Notebook: a two-helix minibinder against a phasin family protein

The most distinctive feature of this site is its one phenylalanine, a greasy aromatic ring on a helical surface otherwise rich in glycines, small aliphatic residues and lysines. The target is a phasin family protein from Treponema parvum, possibly one domain of it. The binder is a 74-residue minibinder: helix 1, an acidic loop, then helix 2. Every structure and every outcome below was computed by a structure prediction model; no assay was run.

Target sequence: MGKFTDQVKGYLDKGVAASKIALDKAGTVVQGLGELGVLKFEHKKLNSDKKKTLQRLGSEVYSLSSAKGVEQISFEDEKISGIIKELKTLDKEINKREKKIKAMEKDEKR
Starting binder: SIRRIREFIKEAEEKIEYIEDILDLFDEVDDDDDDDDDDEELKEIKKAFEYYKRKFKKLLKELEEILEEAEKEQ

The phenylalanine is the target's F41. In the starting model, the binder's L25, F26 and V29 lay against it. Further along, the binder's Y18, F49, Y52 and F56 covered the stretch around V30, L33 and G34, while acidic binder residues faced the target's K20, K40, K44 and K51. The starting design was the first incumbent.

Step 1. The mutation was E41->D, at the start of helix 2. It was predicted to strengthen binding to the target, and it became the incumbent. Before and after, the residue lay against the target's K40, formed a salt bridge with it, and sat near the like-charged E105. Aspartate is the shorter acid, but the listed contacts were identical and do not explain the gain.

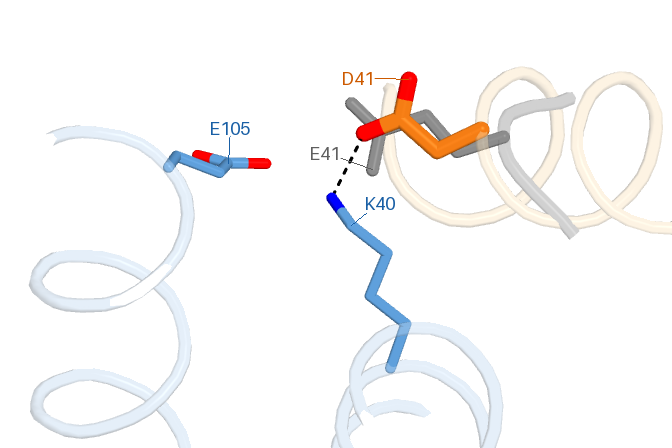
Binder mutation E41->D, with the old side chain in gray, the new one in orange and the target's K40 and E105 in blue. Only one of the repeated predictions is pictured each time, with dashes for its possible hydrogen bonds; the text counts only contacts that most of the models share.

Step 2. The mutation was K15->L, in helix 1. The short version: likely much worse binding, so the incumbent stayed. K15 had only grazed the target's L23 and G27, and L15 settled fully against both. Elsewhere, however, the binder's I22 lost G34, and L59 and L63 both lost S19. Perhaps the local greasy contact cost more across the interface than it returned.

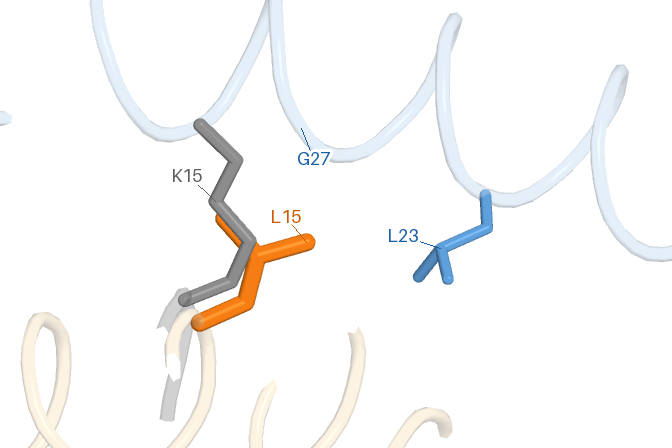
Binder mutation K15->L beside the target's L23 and G27.

Step 3. The mutation was D34->M, in the loop. It was expected to weaken the complex with the target, and the incumbent was kept. D34 had made slight contact with the target's K44; M34 lay against it properly. The only listed loss was remote, between the binder's I66 and the target's G15. These contacts do not account for the poorer prediction.

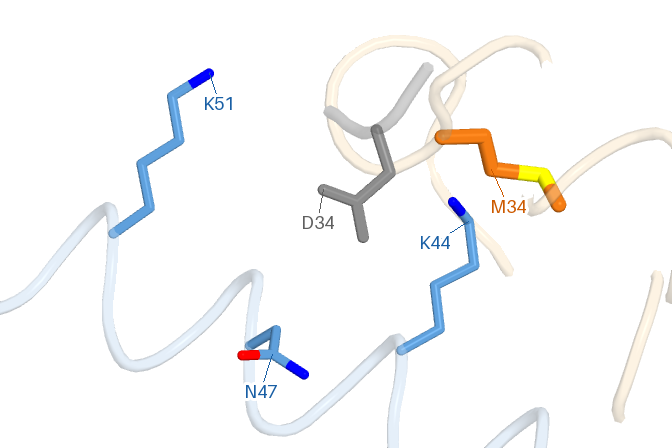
Binder mutation D34->M near the target's K44, N47 and K51.

Step 4. The mutation was F26->Y, in helix 1. Carrying it, the binder was predicted to attach far less firmly to the target, and the mutation was dropped. F26 had rested on the target's G37 and F41; Y26 kept F41 but lost G37. Tyrosine is phenylalanine plus a polar hydroxyl, which probably suits this greasy patch poorly.

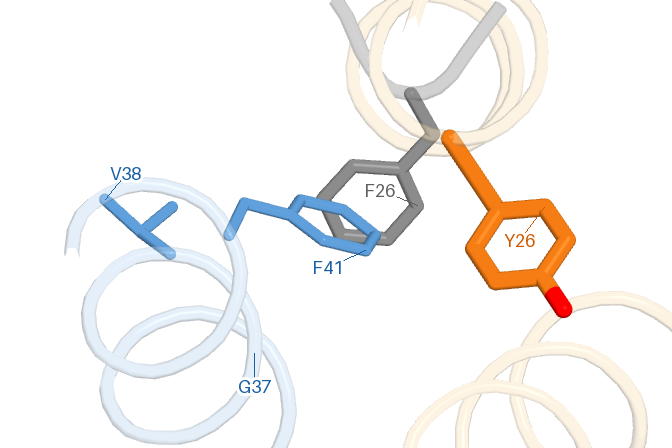
Binder mutation F26->Y near the target's G37, V38 and F41.

Step 5. The mutation was I66->F, late in helix 2. Introduced into this binder, it was a predicted improvement for binding and became the incumbent. I66 had touched the target's G15 and V16; F66 kept both and added L12. The binder's F56 also gained G27, while E11 lost its contact with L23. The likely reason is size: the larger aromatic side chain covered more greasy surface.

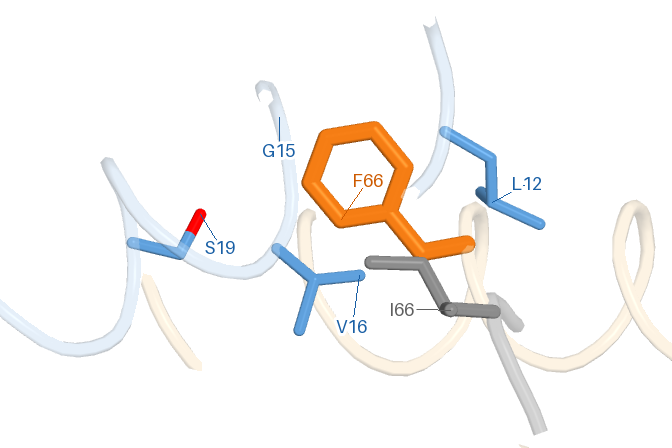
Binder mutation I66->F near the target's L12, G15, V16 and S19.

Step 6. Three mutations went in together: I22->L (helix 1) + D32->F (loop) + L59->I (helix 2). In terms of binding the target, the trio presumably made the binder superior to the incumbent, and all three were carried forward. I22 had met the target's G34; L22 met G34 and V38. D32 had held no lasting contact, whereas F32 lay against F41, K44, K45 and S48. At position 59 the isoleucine kept A22 and L23 but gave up S19. Nearby, the binder's F26 gained V38, E28 gained F41, and D33 formed a backbone hydrogen bond to S48; V29 lost F41, and D38 lost a hydrogen bond to H43. The broadest new contact was F32's, but this step cannot say which mutation mattered.

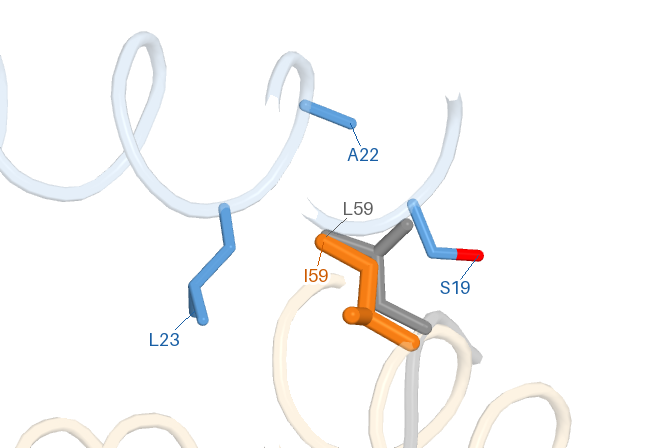
Binder mutation L59->I near the target's S19, A22 and L23.

Step 7. Three mutations again, all in helix 2: L42->V + I45->F + L63->F. Together they were predicted to leave binding to the target about unchanged, and the incumbent stayed. V42 exchanged the target's G37 for K44. F45 kept L36 and G37 and added L33 and K40; F63 kept S19 and added K20 and L23. Against that, the binder's F26 lost V38 and D33 lost both K51 and its backbone hydrogen bond to S48, though F32's backbone formed one there instead. Larger side chains made more contacts without a predicted benefit, and the separate effects remain unknown.

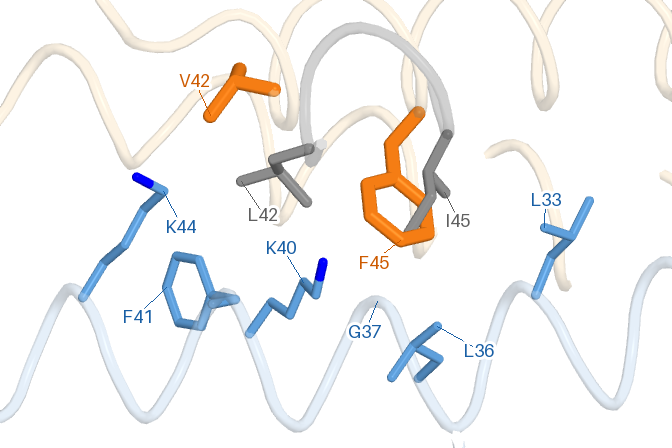
Binder mutations L42->V and I45->F near the target's L33, L36, G37, K40, F41 and K44.

Step 8. The mutation was F49->Y, in helix 2. The short version: likely little or no change in binding, and the incumbent stayed. Y49 still lay against the target's L33 and G34, and its side chain added a hydrogen bond to the backbone of L33. Meanwhile the binder's F26 lost V38 and F41, and L42 lost G37. Those losses may have offset the new bond.

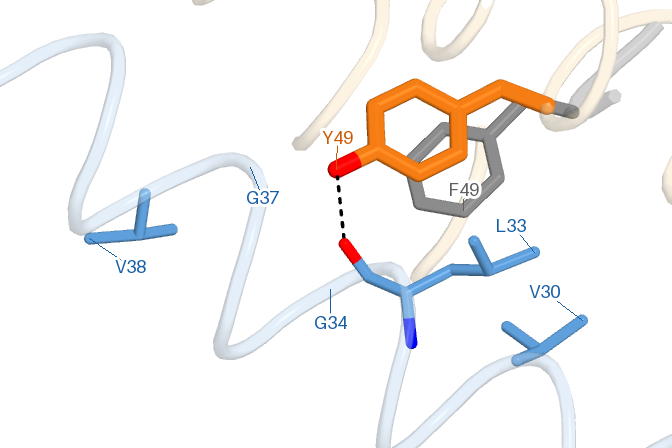
Binder mutation F49->Y near the target's V30, L33, G34, G37 and V38.

Step 9. The mutation was F8->Y, early in helix 1. It was expected to leave the complex with the target about as it was, so the incumbent was retained. Both side chains lay against the target's V16 and K20, with no other listed change. Both are aromatic and similar in size, and the extra hydroxyl was apparently tolerated here.

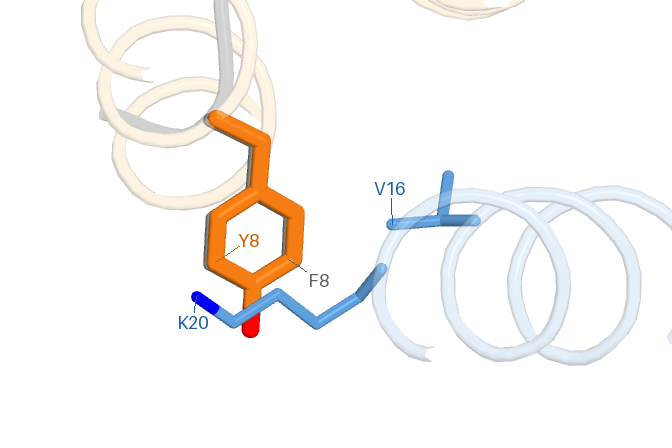
Binder mutation F8->Y near the target's V16 and K20.

Step 10. The mutation was D39->E, at the end of the loop. Carrying it, the binder was predicted to attach to the target with about equal firmness; the incumbent stayed. Aspartate and glutamate alike made only light contact with the target's K44, while the binder's D36 gained a backbone hydrogen bond to that lysine. The charge was preserved, which probably explains why little changed.

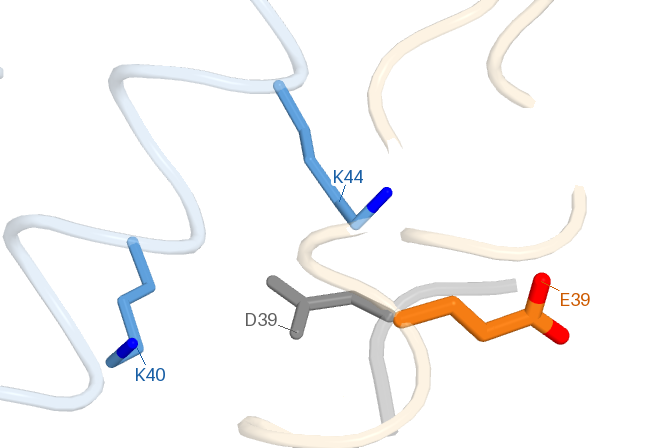
Binder mutation D39->E near the target's K40 and K44.

Step 11. The mutation was E69->I, near the end of helix 2. Introduced into this binder, it was a roughly neutral change for predicted binding, and it was not carried forward. Both side chains touched the target's L12. The binder's Y52 gained L33, while E62 lost a hydrogen bond to S19. With the local contact unchanged, a greasy side chain apparently offered no clear advantage over a charged one.

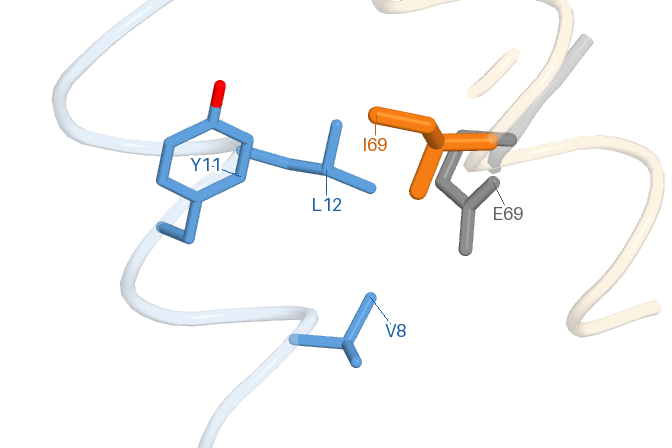
Binder mutation E69->I near the target's V8, Y11 and L12.

Step 12. The mutation was D34->L, back in the loop. In terms of binding the target, it presumably made the binder about on par with the incumbent, which stayed. D34 now lay against the target's S48; L34 covered K44, N47 and S48, and the binder's V29 regained F41. The wider contact may have brought little because those three loop-facing target residues are polar.

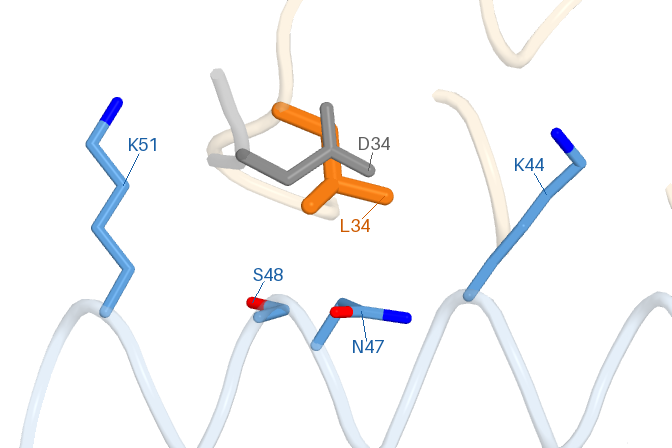
Binder mutation D34->L near the target's K44, N47, S48 and K51.

Step 13. The mutation was Y18->G, in the middle of helix 1. It was predicted to weaken binding to the target, and the incumbent was kept. Y18 had covered the target's V30 and G34; G18 held no lasting contact. The binder's L22 also lost G34, and F26 lost V38 and F41, while K15 gained L23 and V29 gained F41. Glycine has no side chain to replace the tyrosine's contacts, a likely reason for the decline.

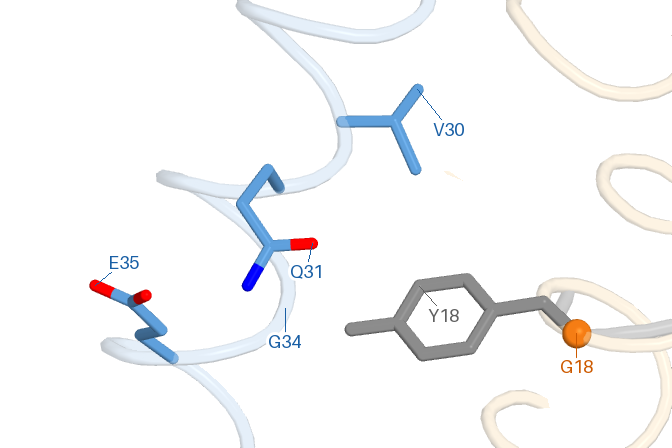
Binder mutation Y18->G near the target's V30, Q31, G34 and E35.

Step 14. The mutation was E62->R, in helix 2. The short version: likely about the same binding, so the incumbent stayed. E62 had made a hydrogen bond to the target's S19, while R62 only brushed that serine. The swap also reversed the charge. The hydrogen bond probably contributed little to the prediction.

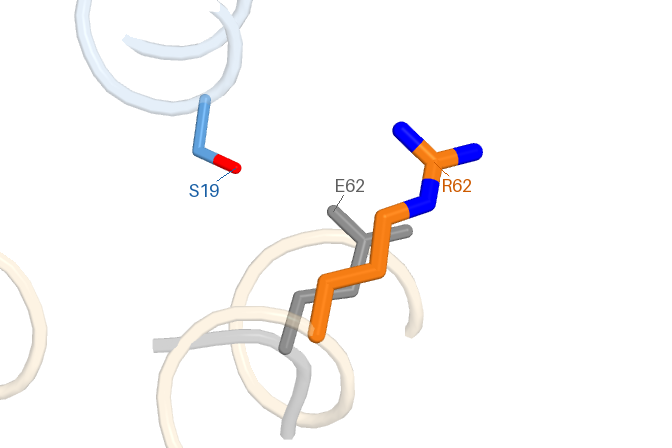
Binder mutation E62->R near the target's S19.

Step 15. The mutation was F26->Q, returning to helix 1. It was expected to weaken the complex with the target, and the incumbent was kept. F26 had covered the target's G37, V38 and F41; Q26 held only F41. The binder's E28 and F32 also lost F41, and D33 lost its backbone hydrogen bond to S48, though V29 gained F41. Glutamine is polar and lacks an aromatic ring, so it probably fills this greasy patch poorly.

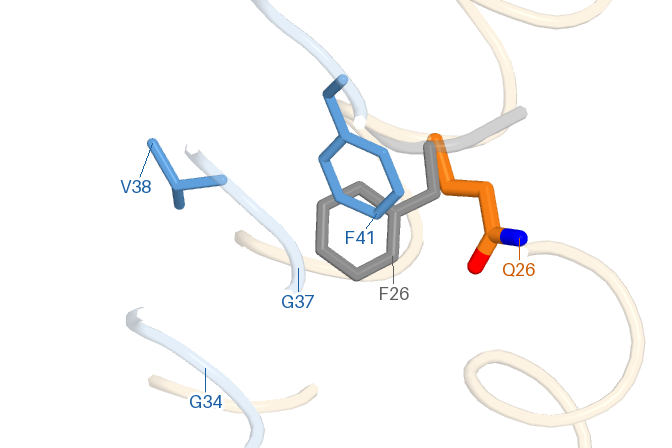
Binder mutation F26->Q near the target's G34, G37, V38 and F41.

Step 16. The mutation was L22->K, also in helix 1. Carrying it, the binder was predicted to attach to the target with about equal firmness, and the incumbent stayed. K22 kept the target's V38 but lost G34, while the binder's F49 gained V30. Lysine's long carbon chain can still make greasy contact, which may be why the change was tolerated.

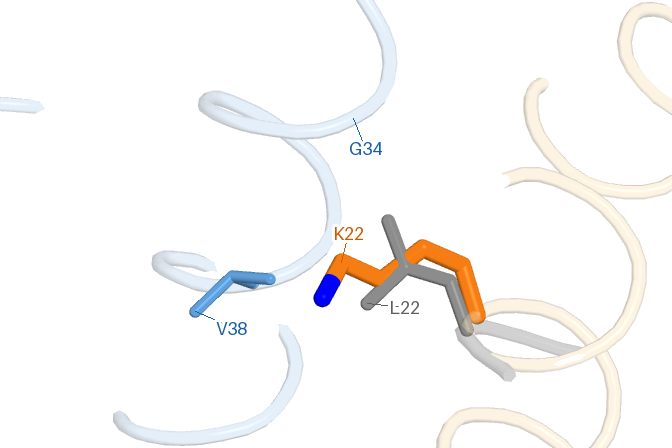
Binder mutation L22->K near the target's G34 and V38.

The best design overall was the one from step 6, carrying E41->D, I66->F, I22->L, D32->F and L59->I. It was predicted to bind far better than the starting design, with a confidently modelled interface.

Final binder: SIRRIREFIKEAEEKIEYIEDLLDLFDEVDDFDDDDDDDEDLKEIKKAFEYYKRKFKKILKELEEFLEEAEKEQ

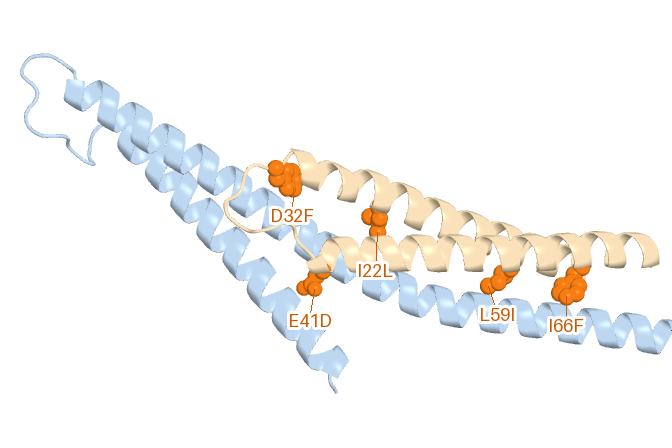
The whole final complex, with the target in pale blue, the binder in pale orange and the side chains that differ from the start as orange spheres.

What the predictions favor is, first, a phenylalanine at binder position 26, over the target's G37, V38 and F41. Tyrosine and glutamine both fared worse there, so added polarity is best avoided. Position 18 wants a side chain that covers V30 and G34; only its removal was tested. Position 66 favored phenylalanine over isoleucine, against L12, G15 and V16.

Charge matters in places. At position 41 an acid faces K40, and aspartate was preferred to glutamate for reasons the contacts do not show. In the final model, D33 and D35 form salt bridges with K51, though neither was varied. Lysine at position 15 should not give way to leucine. At position 34, greasy replacements for aspartate were worse or neutral, despite added contact.

Phenylalanine at 32 spans F41, K44, K45 and S48, but it arrived with two other mutations, so its own value is unproven. Leucine at 22 looks replaceable, since lysine did about as well. Positions 8 and 49 accepted either phenylalanine or tyrosine, and 39, 62 and 69 tolerated the changes tried. The broad caution is that extra contact alone did not reliably predict a better binder; greasy aromatic cover mattered most clearly beside F41.